# Designing a minibinder for a DUF1036 protein

The target is a DUF1036 domain-containing protein from Nonomuraea fuscirosea.

Target sequence: MTLWLANRTSSRVAAAITFADRSLCGGEGGDYHVRGWWNIDPGVRIQVDSRDLADVGRFWYSHGHSVTGETAPSGFQYACPPQRFDRCWLIWSSDGIPRFFKEHVVTGDDLTIDFTQAG

Starting binder: LTKLEKAKEAFLKFYLDLKEHVKNAFENGKAAEAMRKPHSPPSEVFAMIMELSPEEKKEMDKEMKAYHKEFMKLVRRLRKKYQ

Backbone model:
């Protein structure tokens, strides 16, 4: 059961996620995995993780932006590079753009994160 | 102060506050709450960093990475102590 990202806006959304991953990212101390970019056309829903979310973690974090701005400009920030990335959080970089990440709590087998507004 | 010195000072203040917050959380049985999400500096610190030259950003990155490593060593020690 799985993680989905759904673009409920009228513009293309560039999306990123952050989640706990002590298996890959522990020991170096970040504990968190951050991935981007998924470019999601209006009205499209995509699967970005096929694992049982209860086995991975209860708290997931999402970022989305379009040509009109970030969909939810609140929460914590990560400096996201413009290119596709897949890394552990423990690496800080000033060469990216700070992007806001919003918390989502997993309560079942699946989670769909909806991007509903762009600023 | 230079832009770089101001950015370093602001990041250091954030880092010291974060260490104290996390230490206190572990000591009071609130480690899970404190570690619930990744930690990041406030947006005004990011704004300062974004104004730096490429060479200054490189120096800032080196400093931030060093603080991050030190912070995670602290977290690892706290987890062992308060298992």
């Amino acid at each position: 059961m799985t993680l989905w990202l759904a673009n409920r806006t009228s513009s293309r959304v560039a999306a990123a996620i952050t989640f706990a991953d002590r298996s890959l990212c522990g020991g170096e101390g970040g504990d968190y995995h951050v991935r981007g970019w998924w470019n999601i056309d209006p009205g499209v829903r995509i699967q970005v993780d096929s694992r049982d979310l209860a086995d991975v973690g209860r708290f997931w974090y999402s970022h989305g932006h379009s040509v009109t701005g970030e969909t939810a400009p609140s929460g914590f920030q990560y400096a996201c590079p413009p290119q596709r990335f897949d890394r552990c959080w423990l690496i800080w970089s000033s060469d990216g753009i700070p992007r806001f990440f919003k918390e989502h709590v997993v309560t079942g087998d699946d989670l769909t994160i909806d991007f509903t507004q762009a600023g | 102060l230079t832009k770089l010195e101001k950015a370093k000072e602001a990041f250091l203040k954030f880092y010291l506050d974060l260490k104290e917050h996390v230490k206190n959380a572990f000591e009071n049985g609130k480690a899970a709450e404190a570690m619930r999400k990744p930690h990041s500096p406030p947006s005004e610190v990011f704004a300062m960093i974004m104004e730096l030259s490429p060479e200054e950003k490189k120096e800032m990155d080196k400093e931030m990475k060093a603080y991050h490593k030190e912070f995670m060593k602290l977290v690892r020690r706290l987890r062992k102590k308060y298992q």

All structures and binding outcomes here are computer predictions, not measurements.

## Design 1: K37P/M72R

Q: The binder's loop residue Lys37 meets target Tyr32, Tyr61 and Phe76, and its Met72 lies against target Gly30. Is binding predicted to improve with K37P/M72R?

A: Yes, and this design becomes the current lead. Pro37 gives up a backbone hydrogen bond but packs against target Tyr32, Tyr61, Phe76 and Trp89, while Arg72 forms a salt bridge with target Glu28. Proline's rigid ring probably suits the aromatic cluster, though either mutation could explain the gain.

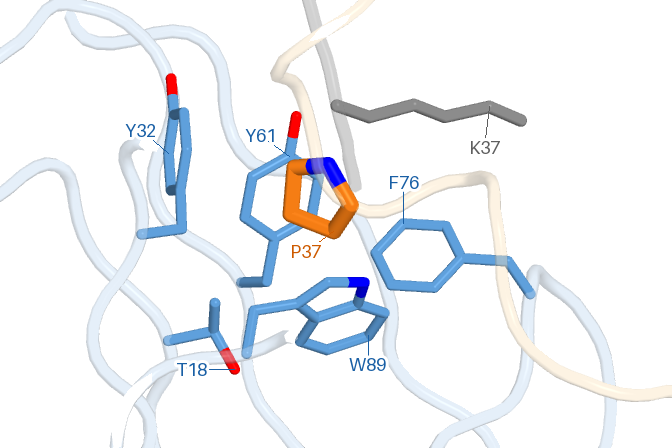
K37P near target Tyr32, Tyr61, Phe76 and Trp89, with the old side chain gray, the new one orange and target residues blue. Only one of the repeated predictions is pictured each time, with dashes for its possible hydrogen bonds; the discussion ignores those that don't recur across predictions.

## Design 2: H21K/P37K/D61H

Q: Binder His21 has no steady target contact, Pro37 sits in the aromatic cluster, and Asp61 hydrogen-bonds to target Ser94. What is the predicted effect of H21K/P37K/D61H on complex formation?

A: It is strongly disfavoured. Lys37 regains its backbone bond to target Tyr32 but packs only on Tyr61. His61 rests on target Ile91 and Ser93, without the Ser94 bonds. Both losses plausibly contribute.

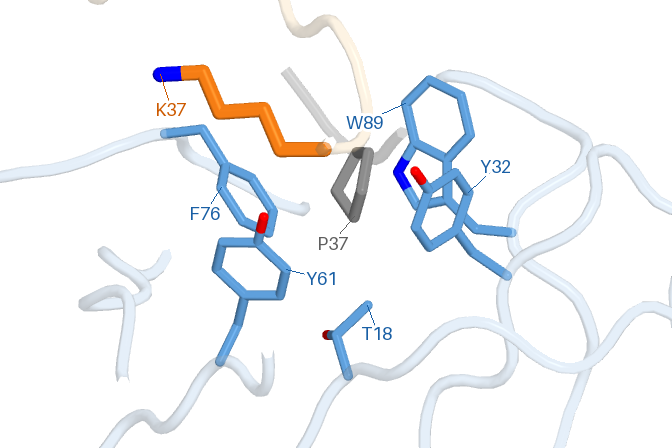
P37K beside target Tyr32, Tyr61, Phe76 and Trp89.

## Design 3: F14H/K57A/H68N

Q: Binder Phe14 touches target Trp92, Lys57 touches Ser94, and His68 spans Glu28, Leu90, Ile91 and Trp92. With F14H/K57A/H68N, how would the binder fare against the current lead?

A: Likely far worse. His14 leaves the tryptophan and Ala57 only grazes the serine. Asn68 bonds to the target backbone at Ile91 and Trp92 but loses Glu28. The new hydrogen bonds apparently cannot make up for the lost packing.

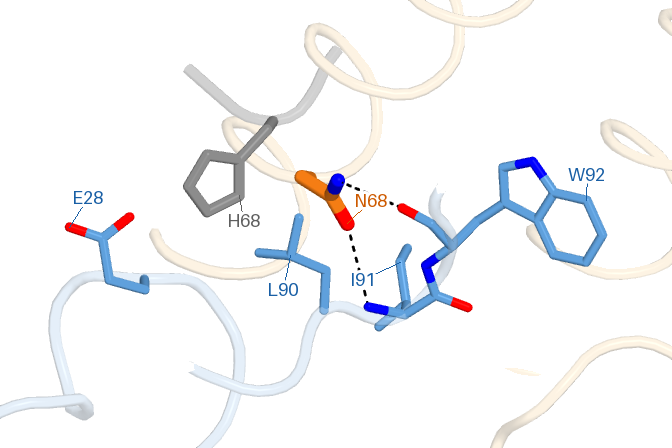
H68N among target Glu28, Leu90, Ile91 and Trp92.

## Design 4: F11L/A32E/P37D

Q: Binder Phe11 rests on target Trp92, Ala32 makes no steady contact, and Pro37 fills the aromatic cluster. What would you anticipate for binding from F11L/A32E/P37D?

A: A large predicted decline. Leu11 loses the tryptophan, Asp37 just brushes target Phe76, and Glu32 makes no contact. A carboxylate is probably a poor partner for aromatic faces, and leucine may lack phenylalanine's reach.

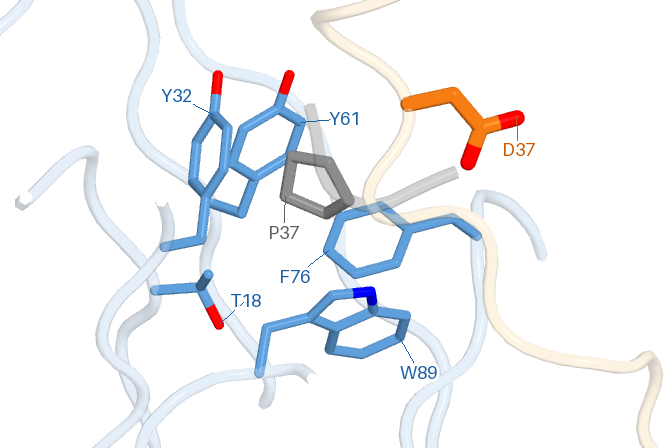
P37D with target Tyr32, Tyr61, Phe76 and Trp89.

## Design 5: L18A/F71R/R72H

Q: Binder Leu18 contacts target Trp92, Phe71 covers Gly29 and Leu90, and Arg72 pairs with Glu28. Is the binder expected to bind better with L18A/F71R/R72H?

A: No, far worse. No reliable complex emerges, so new contacts cannot be read. Removing hydrophobic side chains along with a salt bridge may cost too much.

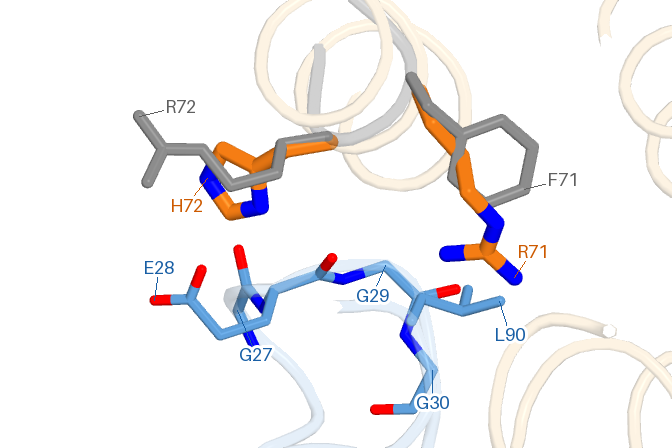
R72H and F71R laid onto the earlier design's pose, near target Glu28, Gly29 and Leu90.

## Design 6: M35K/I49Y/Y67F

Q: Binder Met35 lies against target Asp31, Ile49 meets Ser94, and Tyr67 skims Trp92. How is M35K/I49Y/Y67F predicted to affect complex formation?

A: It is heavily disfavoured. The binder's placement becomes uncertain, leaving the cause open. Lysine might seem a natural partner for target Asp31, but a nearby opposite charge does not guarantee a gain.

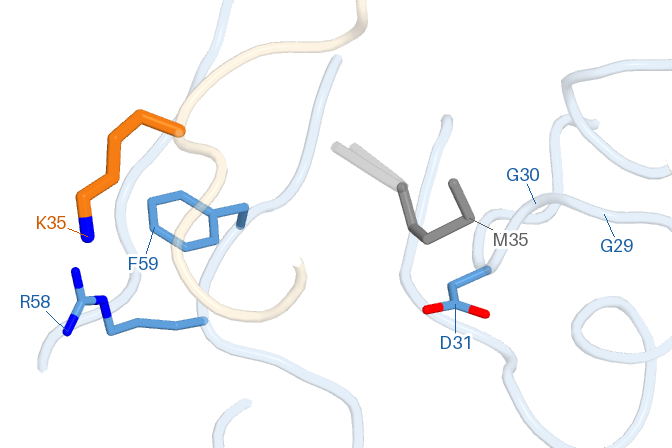
M35K laid onto the earlier design's pose, near target Asp31, Arg58 and Phe59.

## Design 7: M35R/P37Y/I49T

Q: Binder Met35 touches target Asp31, Pro37 the aromatic cluster, and Ile49 Ser94. Were the binder to carry M35R/P37Y/I49T, how would it compare with the current lead?

A: Likely much worse. Arg35 lands near target Arg22, a like charge, and Tyr37 makes only glancing contacts. Thr49 still meets target Ser94. Charge repulsion and a poorly seated tyrosine are the likelier causes.

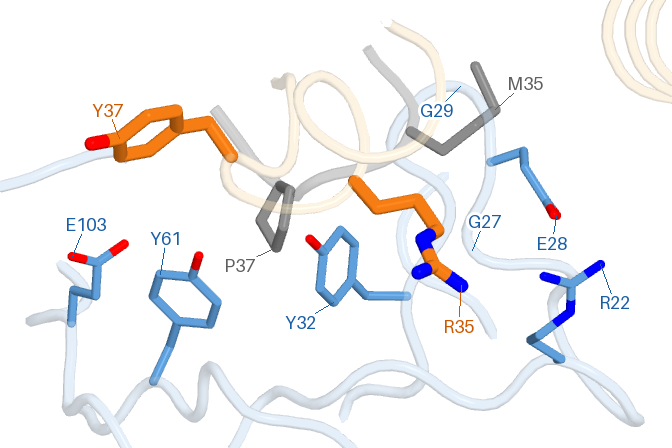
M35R and P37Y with target Arg22, Tyr32, Tyr61 and Glu103.

## Design 8: Y15F/P41A/F71Y

Q: Binder Tyr15 grazes target Trp92, Pro41 packs against it, and Phe71 covers target Gly29 and Leu90. If you tried Y15F/P41A/F71Y, what would you expect for binding?

A: Essentially no predicted change, so the current lead stays. Ala41 leaves target Trp92, but binder Phe15 and Phe46 now pack there, perhaps compensating. Tyr71 keeps the old contacts, suggesting room for a hydroxyl.

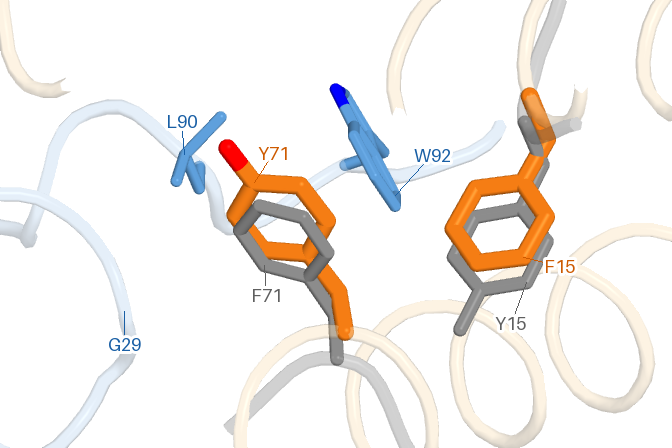
F71Y and Y15F beside target Gly29, Leu90 and Trp92.

## Design 9: R36L/R72L/R79A

Q: Binder Arg36, Arg72 and Arg79 form salt bridges with target Glu103, Glu28 and Asp31, respectively. Does R36L/R72L/R79A improve predicted binding?

A: No, it is far worse, with no dependable binding arrangement. Nonpolar replacements cannot pair with those acidic residues, which probably matters, although the arginines' separate contributions are unknown.

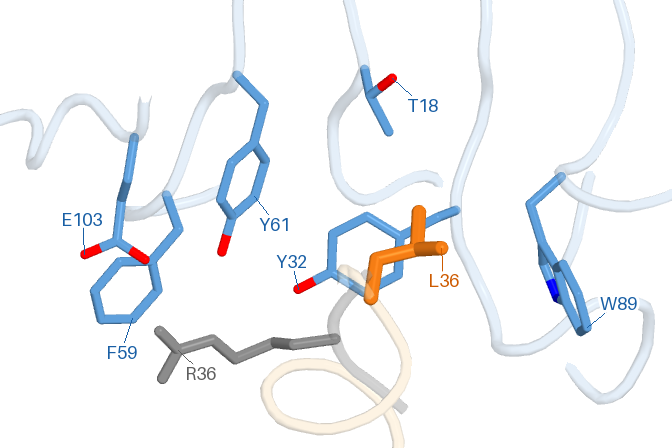
R36L near target Tyr32, Phe59, Tyr61 and Glu103.

## Design 10: R72Q/R79K

Q: Binder Arg72 pairs with target Glu28, while Arg79 binds Asp31 and the Gly26 backbone. What outcome do you predict for complex formation with R72Q/R79K?

A: It is predicted to be disfavoured. Lys79 preserves its predecessor's interactions, whereas Gln72 trades a salt bridge for hydrogen bonds to target Glu28 and the Gly27 backbone. The lost charge is the more obvious suspect, though it is not tested alone.

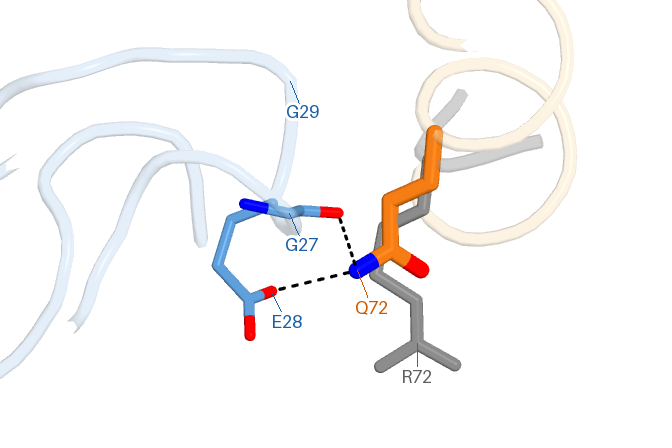
R72Q beside target Gly27, Glu28 and Gly29.

## Design 11: D17E/K30N/F46Y

Q: Binder Asp17 and Lys30 make no steady contact, and Phe46 lies on target Ala79, Gly96 and Pro98. How would a binder carrying D17E/K30N/F46Y fare against the current lead?

A: Likely better, and it becomes the current lead. Tyr46 covers the same patch, while Glu17 and Asn30 stay off the target. The contacts do not explain the gain.

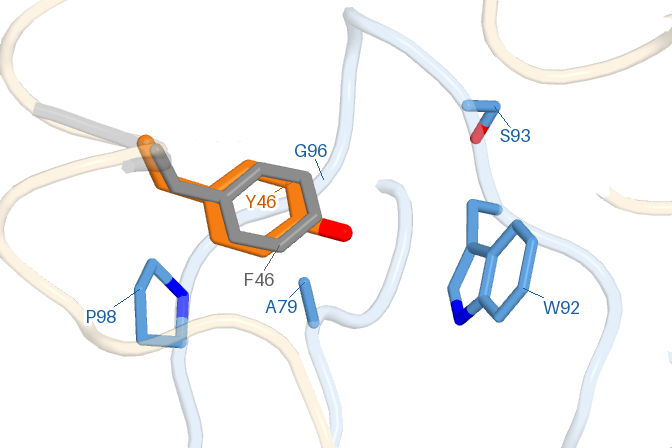
F46Y against target Ala79, Gly96 and Pro98.

## Design 12: F11V/D61H/R79L

Q: Binder Phe11 packs on target Trp92, Asp61 bonds to Ser94, and Arg79 pairs with Asp31. What would you anticipate for binding with F11V/D61H/R79L?

A: A steep predicted decline, and the model cannot place the binder with confidence. Disturbing aromatic packing, hydrogen bonds and a salt bridge together probably leaves too little to hold it.

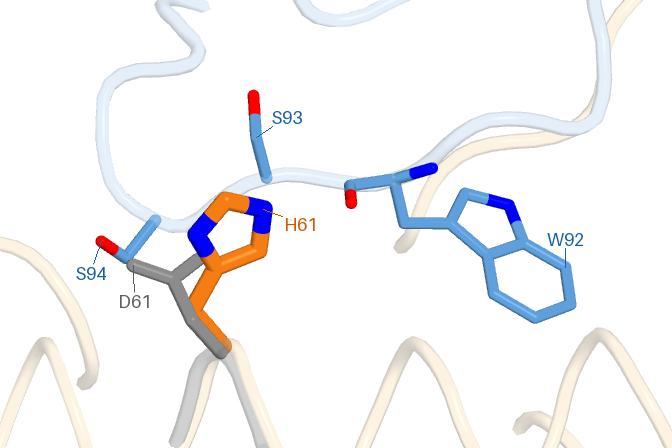
D61H laid onto the earlier design's pose, beside target Trp92, Ser93 and Ser94.

## Design 13: P37M/D61Q/Y67L

Q: Binder Pro37 contacts target Tyr32, Tyr61 and Trp89, Asp61 holds Ser94, and Tyr67 brushes Trp92. Is predicted binding better with P37M/D61Q/Y67L?

A: No, much worse. Met37 engages the aromatic cluster well, but the binder shifts. Gln61 bonds to the target backbone at Leu90 and Trp92 instead of Ser94, and binder Phe11, Phe14 and Leu18 all lose target Trp92. Asp61 may help keep the helices aligned on the target.

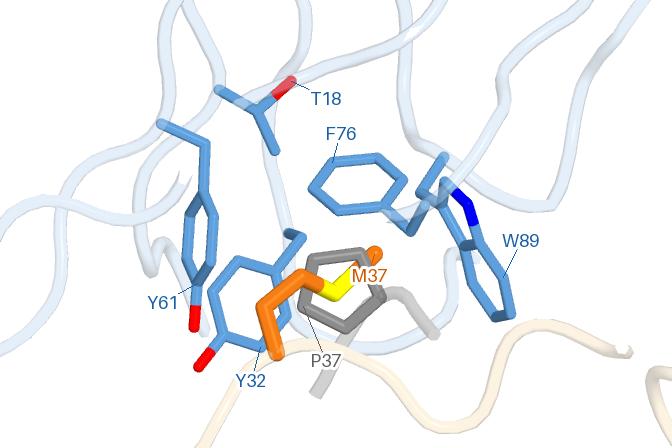
P37M among target Tyr32, Tyr61, Phe76 and Trp89.

## Design 14: L1Q/A32R/M50Q

Q: Binder Leu1, Ala32 and Met50 have no steady target contact. What is the prediction for complex formation with L1Q/A32R/M50Q?

A: It is essentially unaffected, and the current lead stays. Only Gln50 reaches the target, grazing Gly96. These positions probably tolerate polar side chains because they contribute little to the interface.

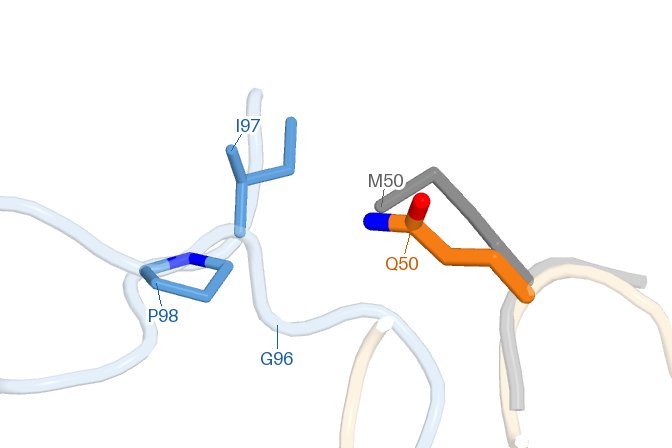
M50Q near target Gly96, Ile97 and Pro98.

## Design 15: F14L/Y46M/F71M

Q: Binder Phe14 meets target Trp92, Tyr46 the Pro98 patch, and Phe71 Gly29 and Leu90. Were it to carry F14L/Y46M/F71M, how would the binder compare with the current lead?

A: Likely far worse. Met46 keeps its patch, but Leu14 loses target Trp92 and Met71 scarcely reaches Leu90. Binder His68 also slips off the tryptophan. Hydrophobicity alone seems insufficient, and the rings' breadth probably matters.

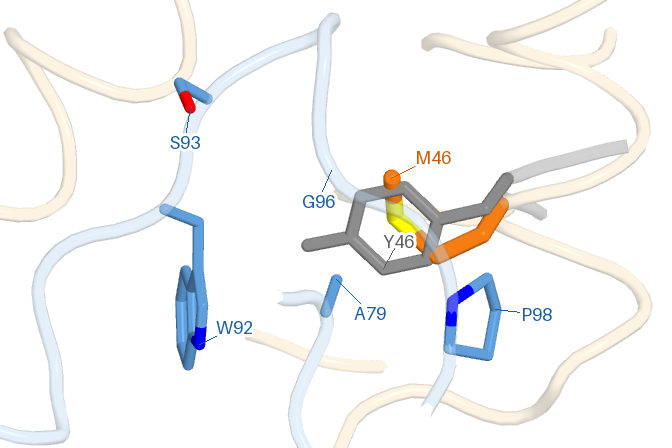
Y46M beside target Ala79, Gly96 and Pro98.

## Design 16: H21F/A32R/M50Q

Q: Binder His21, Ala32 and Met50 all lack steady contact with the target. If you tried H21F/A32R/M50Q, what would you expect for binding?

A: A predicted improvement, making this the current lead. None of the new side chains holds a target contact, though binder Arg36 gains packing on target Phe76 and Glu103. Design 14 shares A32R/M50Q and changes little, which points tentatively to Phe21. It may steady the binder's fold, but the contacts cannot establish that.

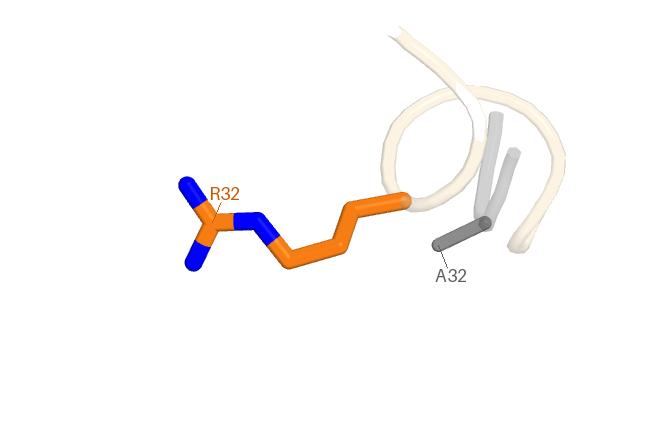
A32R, with no target residue close enough to be drawn.

## Design 17: F11Y/F14N/D61Q

Q: Binder Phe11 and Phe14 pack on target Trp92, and Asp61 hydrogen-bonds to Ser94. Is the binder predicted to bind better with F11Y/F14N/D61Q?

A: No, far worse, and no trustworthy complex forms in the model. More polar side chains may weaken the cradle around the tryptophan, and glutamine at 61 again accompanies a decline.

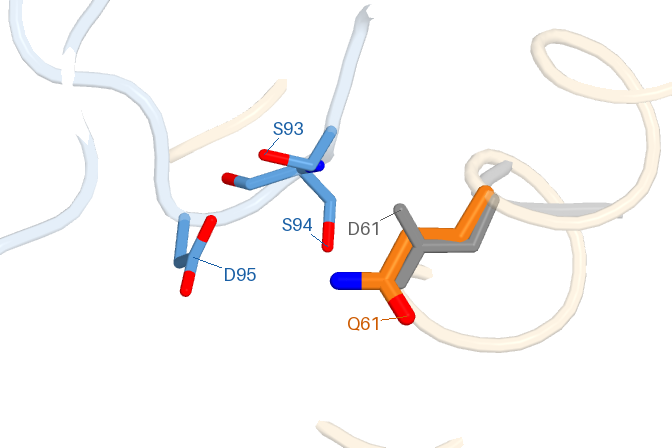
D61Q laid onto the earlier design's pose, near target Ser93, Ser94 and Asp95.

## Design 18: K57R/R79L

Q: Binder Lys57 rests on target Ser94, while Arg79 binds Asp31 and the Gly26 backbone. How is K57R/R79L predicted to affect complex formation?

A: It is strongly disfavoured. Arg57 only skims the serine, and Leu79 loses both the salt bridge and the hydrogen bond. Those polar losses are the likelier cause, though the mutations are not separated.

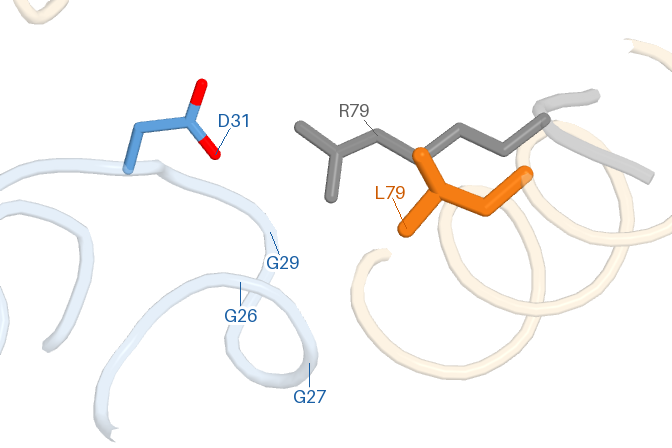
R79L beside target Gly26, Gly27, Gly29 and Asp31.

## The final design

Design 16 is the best overall, predicted to bind far better than the start through a confidently modelled interface. It carries D17E/H21F/K30N/A32R/K37P/F46Y/M50Q/M72R.

Final binder: LTKLEKAKEAFLKFYLELKEFVKNAFENGNAREAMRPPHSPPSEVYAMIQELSPEEKKEMDKEMKAYHKEFRKLVRRLRKKYQ

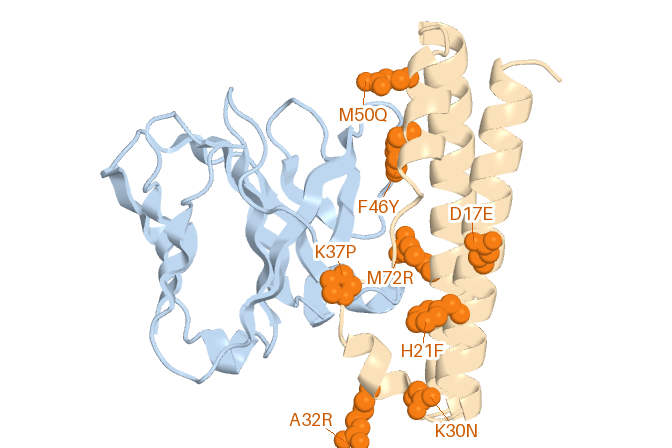
The final complex, with the target pale blue, the binder pale orange and side chains that differ from the start as orange spheres.

## What this target wants

The predictions favour a hydrophobic cradle for target Trp92, built from binder Phe11, Phe14, Leu18, Pro41, Met64 and His68. They also favour proline at binder position 37 against target Tyr32, Tyr61, Phe76 and Trp89, and aromatic rings at 46 and 71, facing target Pro98 and Leu90.

Among the polar contacts, they favour binder Asp61 bonded to target Ser94, and arginines at 36, 72 and 79 facing target Glu103, Glu28 and Asp31. In the final model, Arg72 packs against its partner without a salt bridge.

They weigh against shrinking the cradle's side chains or making them polar, replacing Pro37 or Asp61, removing those positive charges, and adding one at binder position 35, near target Arg22. Because every design combines mutations, these preferences are inferred from recurring patterns.